Editing a nanobody against a clostridial Stage 0 sporulation protein A homolog

The target is the Stage 0 sporulation protein A homolog from Clostridia: MRIALCSYSQKEKETALLMRLGKVDRFDNGVFCVYAMQRDGPYDAVVVMEDGARGMNFCMSIRGYSKDVPLLWISDQAEFEPQSRRMQADTFLVKPVTEYQLREAVSQLLQKTTRRNEPREEDE

The starting nanobody, numbered sequentially rather than by an antibody scheme, is: EVQLVESGGGVVQPGGSLRLSCAASGFTVSSYHMYWYRQAAGIERELIAAIFRNGFINYVDSVKGRFTISRDNSENTMYLQMNSLRAEDTGLYYCARHNVDDDSTRRLSDSQLSWGQGTLVTVSS

In silico complex, binder last:
């Protein structure tokens, strides 16, 4: 499982947490994440941990390239929830977000990737 | 010694055009990932356009369709053609080179860049 973690800050603790779920590539720019997907194929989940307009810019870069990649946006402001719908984020979370909430949200994105590769999504 | 020298900044009216140049020395522009960043007052630098060593080009959404990044290997120069300029395009424009000549995508980061000094673009009526 390949996870992209996008933030302008280092996110060392969050990176370590998500490394328990898969291989984590960290990007401080959405354009670098898009280049990685162009070169090496899609991520199973893209996590944007960035507030407000900066977070929206990451999401816009991702969605300018891929409408389907599973996308989580974590922001400090609930007012961006309509923007998350316009960006077609699969999940939008408002800080503070616990370690459990982060792992659970990313695990669900990874399950969407697994279900996309299987013929029996409706069996639930 | 690696050097990047931007030129072509100036004052233009909204709707106008400018062409920025980034003259490189100490390396070949086509062998590295190269970028344009801008910095508006009170905001951190933001990447706006990239030309990767393999020729792939990416833009942030706010400049798509208006800006064109290119390079000319014979002049060892990268360019940014900026059309339909808006007030929000005002800022310092920097060219940058990725320091590591590594086509690996796993650890691309702004912390591994060499920078020019910047050229000022002012869009005002």
């Amino acid at each position: 499982m390949r996870i992209a973690l996008c933030s302008y800050s280092q996110k060392e603790k969050e990176t370590a947490l998500l490394m328990r779920l898969g291989k984590v590539d960290r990007f401080d720019n959405g354009v670098f994440c898009v280049y990685a997907m162009q070169r090496d194929g899609p991520y199973d989940a893209v996590v944007v941990m960035e507030d407000g307009a900066r977070g929206m810019n990451f999401c816009m870069s991702i969605r300018g390239y891929s409408k389907d990649v599973p996308l989580l946006w974590i922001s400090d402001q609930a007012e961006f929830e309509p923007q998350s719908r316009r960006m077609q984020a699969d999940t939008f979370l408002v800080k503070p977000v616990t370690e459990y909430q982060l792992r659970e949200a990313v695990s669900q994105l990874l399950q969407k990737t697994t279900r996309r590769n299987e013929p029996r999504e409706e069996d639930e | 010694e690696v050097q990047l020298v931007e030129s072509g900044g100036g004052v233009v009216q909204p709707g106008g055009s400018l062409r920025l140049s980034c003259a490189a020395s100490g390396f070949t522009v086509s062998s590295y990932h190269m970028y344009w960043y801008r910095q508006a007052a009170g905001i951190e630098r933001e990447l706006i356009a990239a030309i990767f060593r393999n020729g792939f080009i990416n833009y942030v959404d706010s400049v798509k369709g208006r800006f064109t990044i290119s390079r000319d290997n014979s002049e060892n120069t990268m360019y940014l053609q900026m059309n339909s300029l808006r007030a929000e395009d005002t800022g310092l424009y920097y060219c940058a080179r990725h320091n590591v000549d590594d086509d690996s995508t796993r650890r691309l980061s702004d912390s591994q860049l060499s920078w020019g000094q910047g050229t000022l673009v002012t869009v005002s009526s």

Every structure and outcome here is a computed prediction, not a measurement.

1. F52I, T105H and L108E together are predicted to weaken binding greatly. In the starting binder, Phe52 rests on the target's Val31 and Tyr35, Leu108 covers its Phe32 and Tyr35, and Thr105 hydrogen-bonds to its Asp40. The candidate cannot be placed reliably, so its contacts are unknown. A carboxylate against two aromatic rings looks costly, but any of the edits could contribute.

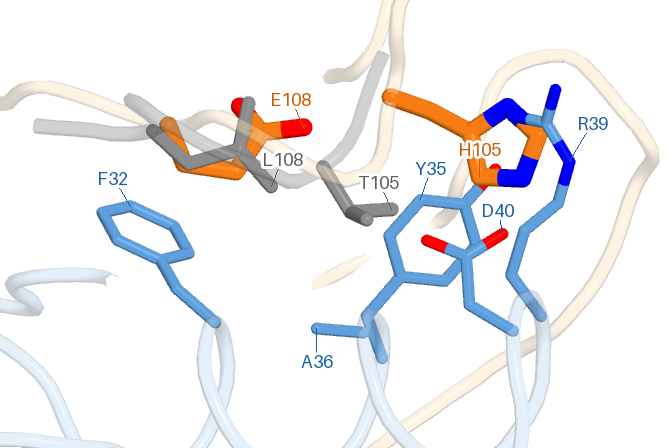
L108E and T105H overlaid on the earlier pose, with old side chains gray, new ones orange, and target Phe32, Tyr35 and Asp40 blue. Throughout, dashed lines are the polar contacts of just the one model drawn; the discussion ignores those that don't recur across predictions.

2. Against the starting design, still the current lead, D103Y with L108P is expected to bind far worse. Binder Asp103 forms a salt bridge with target Arg39 and a hydrogen bond with target Tyr35. No dependable complex emerges for the candidate. Tyrosine gives up the charge, and proline may distort CDR3 where it meets the target's aromatics.

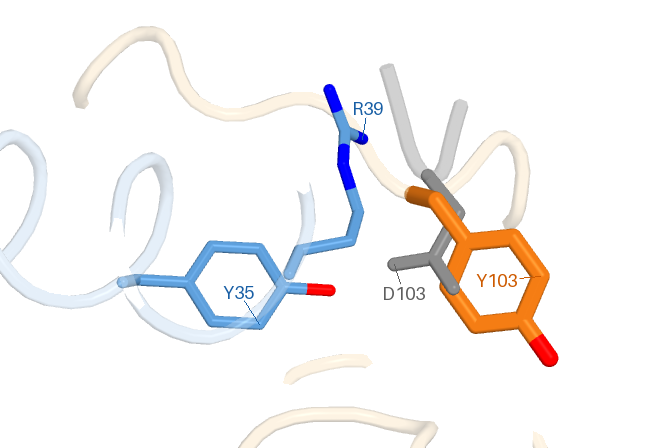
D103Y beside target Tyr35 and Arg39.

3. The prediction for F52P, D103E and T105G is severely impaired binding. Glutamate keeps the charge that faces target Arg39, but proline removes the binder's ring at 52, and glycine removes the side chain that meets target Ala36 and Asp40. Those losses are plausible causes, although the new arrangement is too uncertain to inspect.

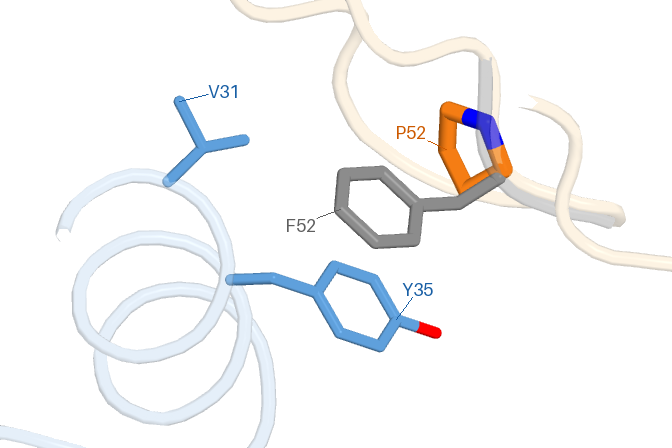
F52P overlaid on the earlier pose, near target Val31 and Tyr35.

4. T105Y with L108M is classed as affinity-enhancing in the prediction. Binder Tyr105 keeps threonine's hydrogen bond to target Asp40 and spreads across the target's Phe27, Tyr35, Ala36 and Arg39, while binder Met108 covers the same rings as leucine did. Elsewhere, binder Arg106 gains a salt bridge to target Asp25, and binder Asn54 loses its hydrogen bond to target Tyr35. Broader packing may explain the gain, though the edits are not separated. Both are carried forward in the current lead.

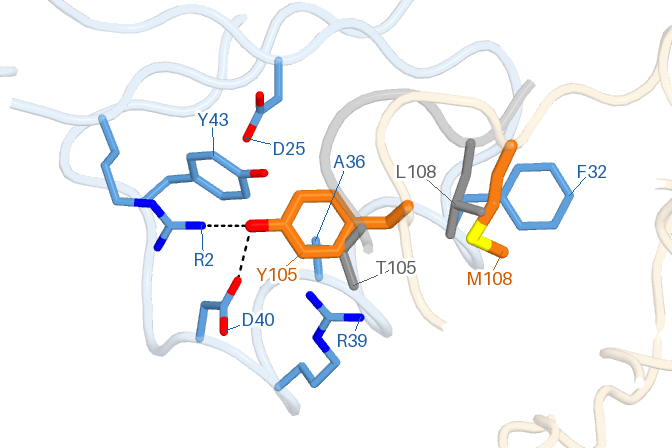
T105Y and L108M among target Phe32, Ala36, Arg39 and Asp40.

5. With Y35N, D103K and D110F, the modelled association seems to deteriorate sharply. In the current lead, the binder's own Tyr35 lies against target Phe32, and its Asp103 and Asp110 make backbone hydrogen bonds with target Arg39 and Asp28, respectively. The candidate has no trustworthy placement. Losing a ring and bringing lysine up to an arginine could both hurt.

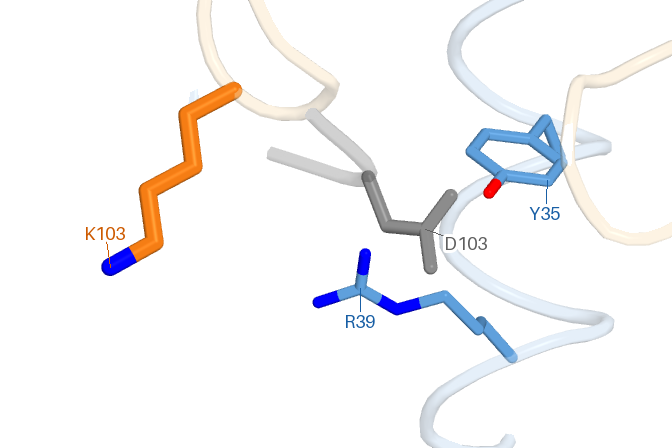
D103K overlaid on the earlier pose, near target Tyr35 and Arg39.

6. D102E and S104D leave predicted binding essentially unchanged. Binder residue 102 has no consistent partner as either acid, and residue 104 only grazes target Arg39, even as aspartate. A hydrogen bond appears between binder Asn54 and target Gln38 without evident benefit. These positions seem peripheral, and neither edit is kept.

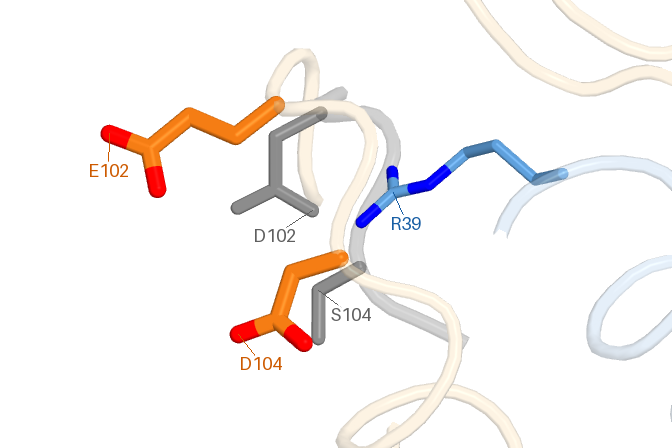
S104D and D102E with target Arg39.

7. Compared with the current lead, the candidate carrying F52D, R106H and S109G is predicted to bind far worse. Aspartate puts a charge where the binder's ring meets target Val31 and Tyr35, and histidine is unlikely to sustain the salt bridge to target Asp25. Binder Ser109 has only a glancing contact with target Asp28 to lose. Without a credible new structure, these remain inferences.

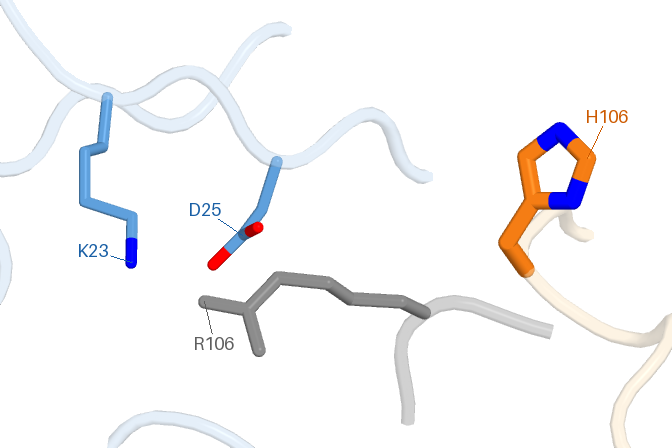
R106H overlaid on the earlier pose, near target Lys23 and Asp25.

8. For F52V with M108L, the calculation gives greatly impaired binding and no well-defined complex. Leucine at binder position 108 already sits comfortably on target Phe32 and Tyr35 in the starting design. Suspicion therefore leans toward valine, which may be too short to span target Val31 and Tyr35, although it is not tested alone.

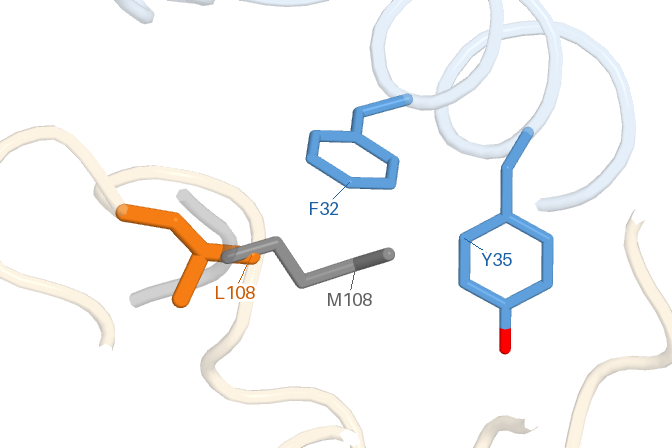
M108L overlaid on the earlier pose, near target Phe32 and Tyr35.

9. V29I, N58D and D110E come out as strongly enhancing predicted affinity. Binder Glu110 retains the backbone hydrogen bond to target Asp28, and now also packs against the target's Asp28 and Phe32 and hydrogen-bonds to its Asn29. The extra methylene plausibly supplies the reach, even though the two acids remain close. Binder residue 29 still has no steady contact, and binder residue 58 still skims target Val31 and Val34. Elsewhere, binder Asn54 bonds to target Gln38 and binder Phe56 reaches target Tyr65. The credit cannot be divided, and all three edits join the current lead.

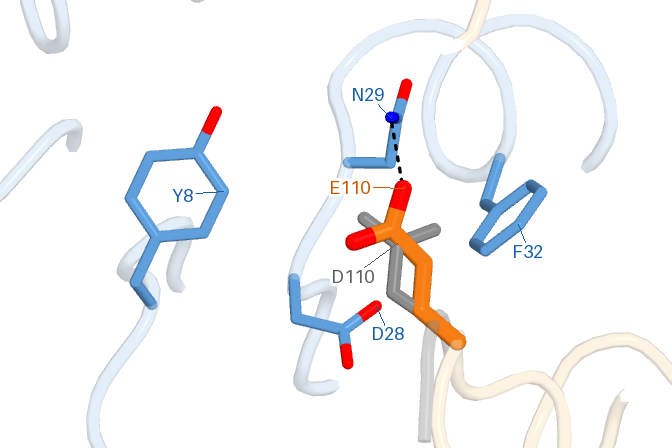
D110E with target Tyr8, Asp28, Asn29 and Phe32.

10. With F52V and F56T, the computed association appears to deteriorate badly. In the current lead, these two binder phenylalanines together cover the target's Val31, Val34, Tyr35, Gln38 and Tyr65. Small branched side chains probably cannot fill that largely hydrophobic surface, and the candidate finds no convincing position on the target.

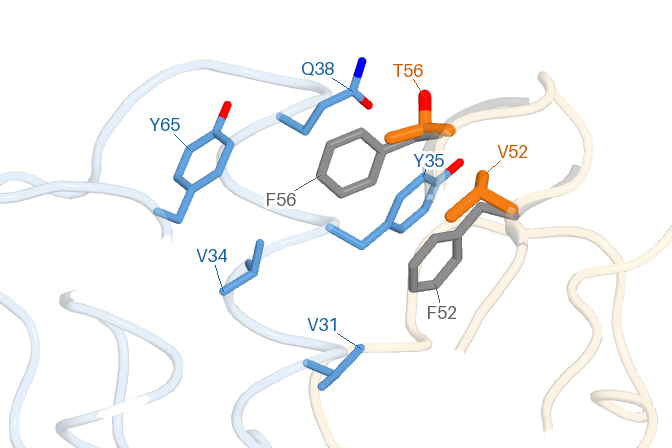
F56T and F52V overlaid on the earlier pose, with target Val31, Val34, Tyr35, Gln38 and Tyr65.

11. S109L and E110L are predicted to weaken binding substantially. Binder Leu109 trades serine's hydrogen bond to target Asp28 for packing on target Phe27, while binder Leu110 holds none of glutamate's contacts. Binder Tyr105 also loses its hydrogen bond to target Asp40 and gains one to target Asp25. Some new packing elsewhere does not compensate, which suggests that this target loop prefers polar partners.

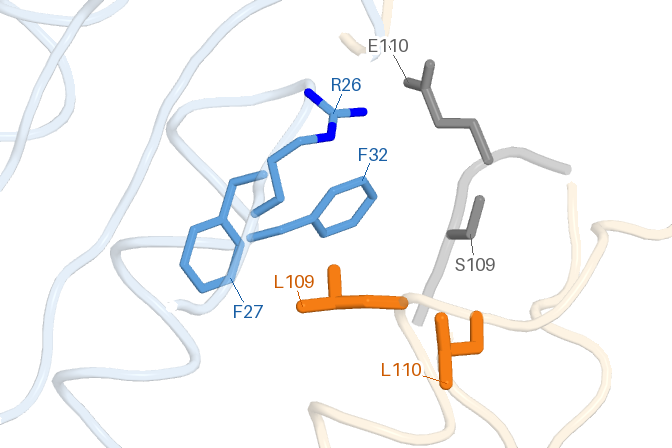
E110L and S109L, with the old binder overlaid on the new pose, near target Arg26, Phe27 and Phe32.

12. Relative to the current lead, F52W, N54V and S109Y give far worse modelled binding. Binder Trp52 adds contact with target Phe32, but binder Val54 and Tyr109 give up hydrogen bonds to target Gln38 and Asp28. Binder Phe56 comes away from target Val34 and Tyr65, and binder Tyr105 from target Phe27. Bulkier rings may shift the fit, but new salt bridges and a hydrogen bond also form, so the contacts explain the drop only partly.

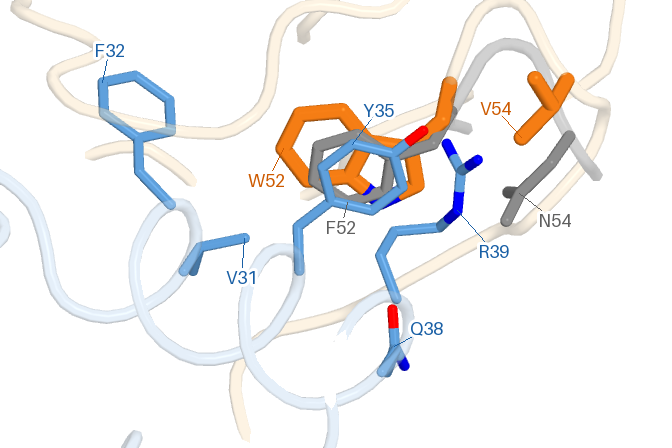
F52W and N54V with target Val31, Phe32, Tyr35, Gln38 and Arg39.

13. The prediction for F52Y, D58L and Y105E is heavily impaired binding. Binder Tyr52 hydrogen-bonds to the backbone of target Val31, and binder Leu58 settles against target Val31 and Val34, both seemingly reasonable. Binder Glu105, however, merely brushes target Arg39, losing tyrosine's broad packing and its hydrogen bonds to target Arg2 and Asp40. Repulsion from that aspartate may contribute, though the other edits cannot be cleared.

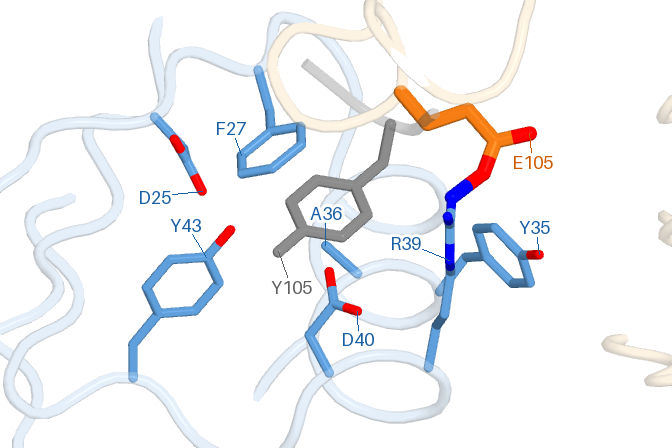
Y105E with target Phe27, Tyr35, Ala36, Arg39 and Asp40.

14. N54D, Y105P and M108L are computed to be roughly affinity-neutral. Binder Pro105 loses tyrosine's hydrogen bonds and its contact with target Phe27, yet still lies against the target's Tyr35, Ala36, Arg39 and Asp40. Binder Leu108 keeps methionine's partners. Binder Asp54 bonds to target Tyr35 in place of Gln38, and binder Arg106 gains a salt bridge to target Asp40, perhaps offsetting the losses. The current lead stays.

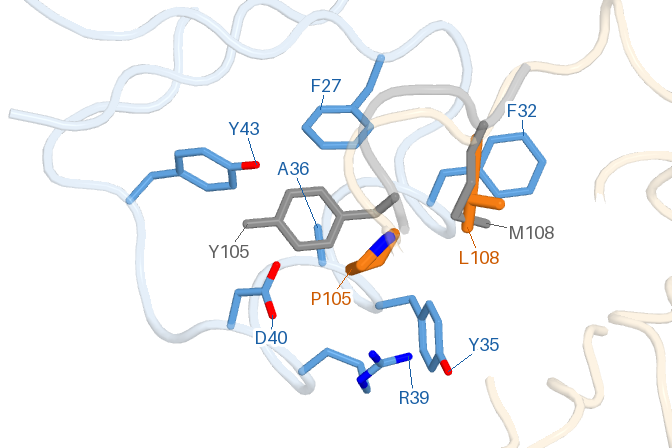
Y105P and M108L with target Phe27, Phe32, Tyr35, Ala36, Arg39 and Asp40.

15. With D58G and Y105T, the predicted association seems to deteriorate. Binder Thr105 keeps the hydrogen bond to target Asp40 and touches target Tyr35 and Ala36, but no longer reaches the target's Arg2, Phe27 or Arg39. Glycine trims an already marginal contact, and binder Leu47 leaves target Phe32. Since the proline candidate holds its ground, reduced packing seems a likelier cause than lost aromaticity itself, though glycine may also loosen CDR2.

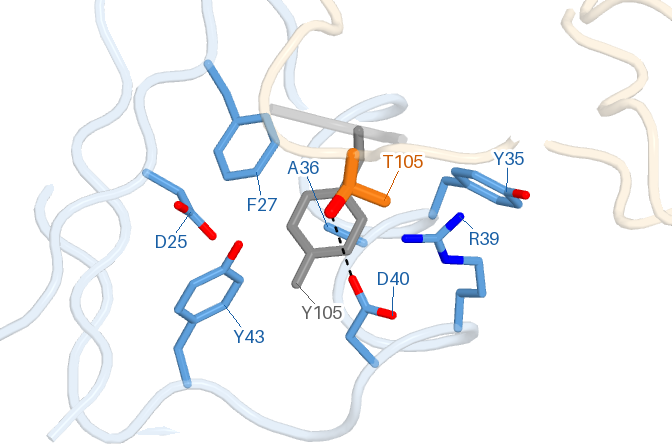
Y105T with target Phe27, Tyr35, Ala36, Arg39 and Asp40.

16. D58K and M108V are expected to weaken binding greatly. Valine branches close to the backbone and may miss target Phe32 and Tyr35, which methionine and leucine both reach. Lysine brings a long, positive side chain near target Val31 and Val34. The candidate's placement is too doubtful to tell these explanations apart.

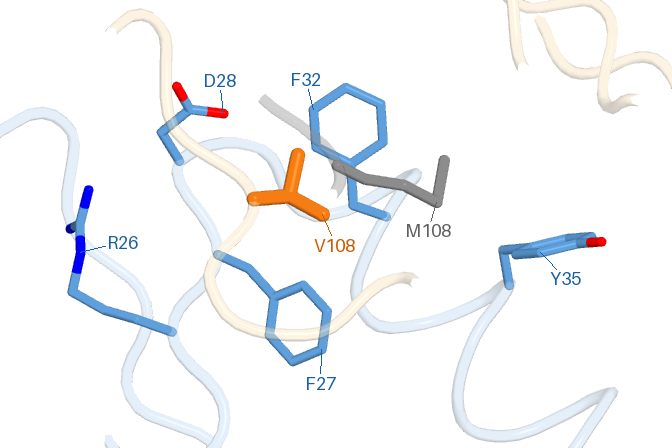
M108V with target Phe27, Asp28, Phe32 and Tyr35.

17. Versus the current lead, the candidate with R106G, S109R and E110Q is predicted to bind far worse. Glycine cannot form the salt bridge to target Asp25, and arginine replaces the small serine that bonds to target Asp28. Glutamine keeps glutamate's length but drops its charge. No reliable structure emerges to show which change matters most, and none is kept.

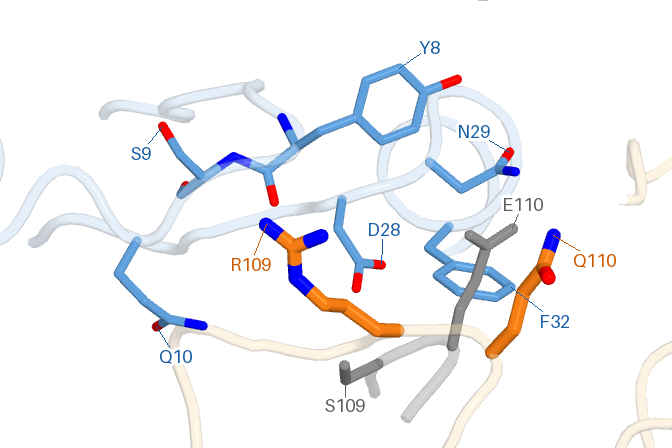
E110Q and S109R overlaid on the earlier pose, near target Tyr8, Asp28, Asn29 and Phe32.

The best design overall is candidate 9, which carries V29I, N58D, T105Y, L108M and D110E and is predicted to bind far better than the start, with a confidently modelled interface.

Its sequence is: EVQLVESGGGVVQPGGSLRLSCAASGFTISSYHMYWYRQAAGIERELIAAIFRNGFIDYVDSVKGRFTISRDNSENTMYLQMNSLRAEDTGLYYCARHNVDDDSYRRMSESQLSWGQGTLVTVSS

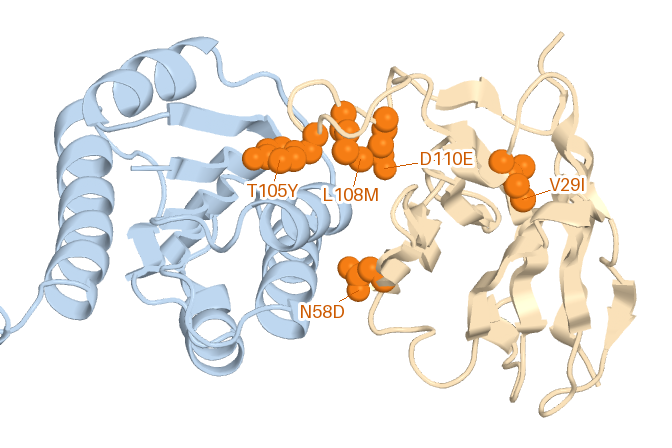
The final complex, with the target pale blue, the binder pale orange and side chains that differ from the start as orange spheres.

The predictions favor a binder that covers the target helix bearing Val31, Phe32 and Tyr35 with hydrophobic side chains: phenylalanine at binder positions 52 and 56, and methionine or leucine at 108, supported by the binder's His33, Tyr35, Leu47 and His98. Binder position 105 does best with broad packing around target Ala36, Arg39 and Asp40. Tyrosine provides this along with hydrogen bonds, while proline is tolerated in one combination.

Around that core, the favored partners are polar: binder Asp103 for target Arg39, binder Arg106 for target Asp25, and binder Ser109 and Glu110 for the target's Asp28 and Asn29. Edits at binder positions 102 and 104 seem to offer little.

Because every candidate combines edits, advice on single positions is inferred. With that caution, the predictions argue against replacing binder Phe52, even with another aromatic, shrinking residue 56, placing acids at 105 or 108, removing the negative charge at 103 or the positive one at 106, and putting bulky hydrophobic residues at 109 and 110.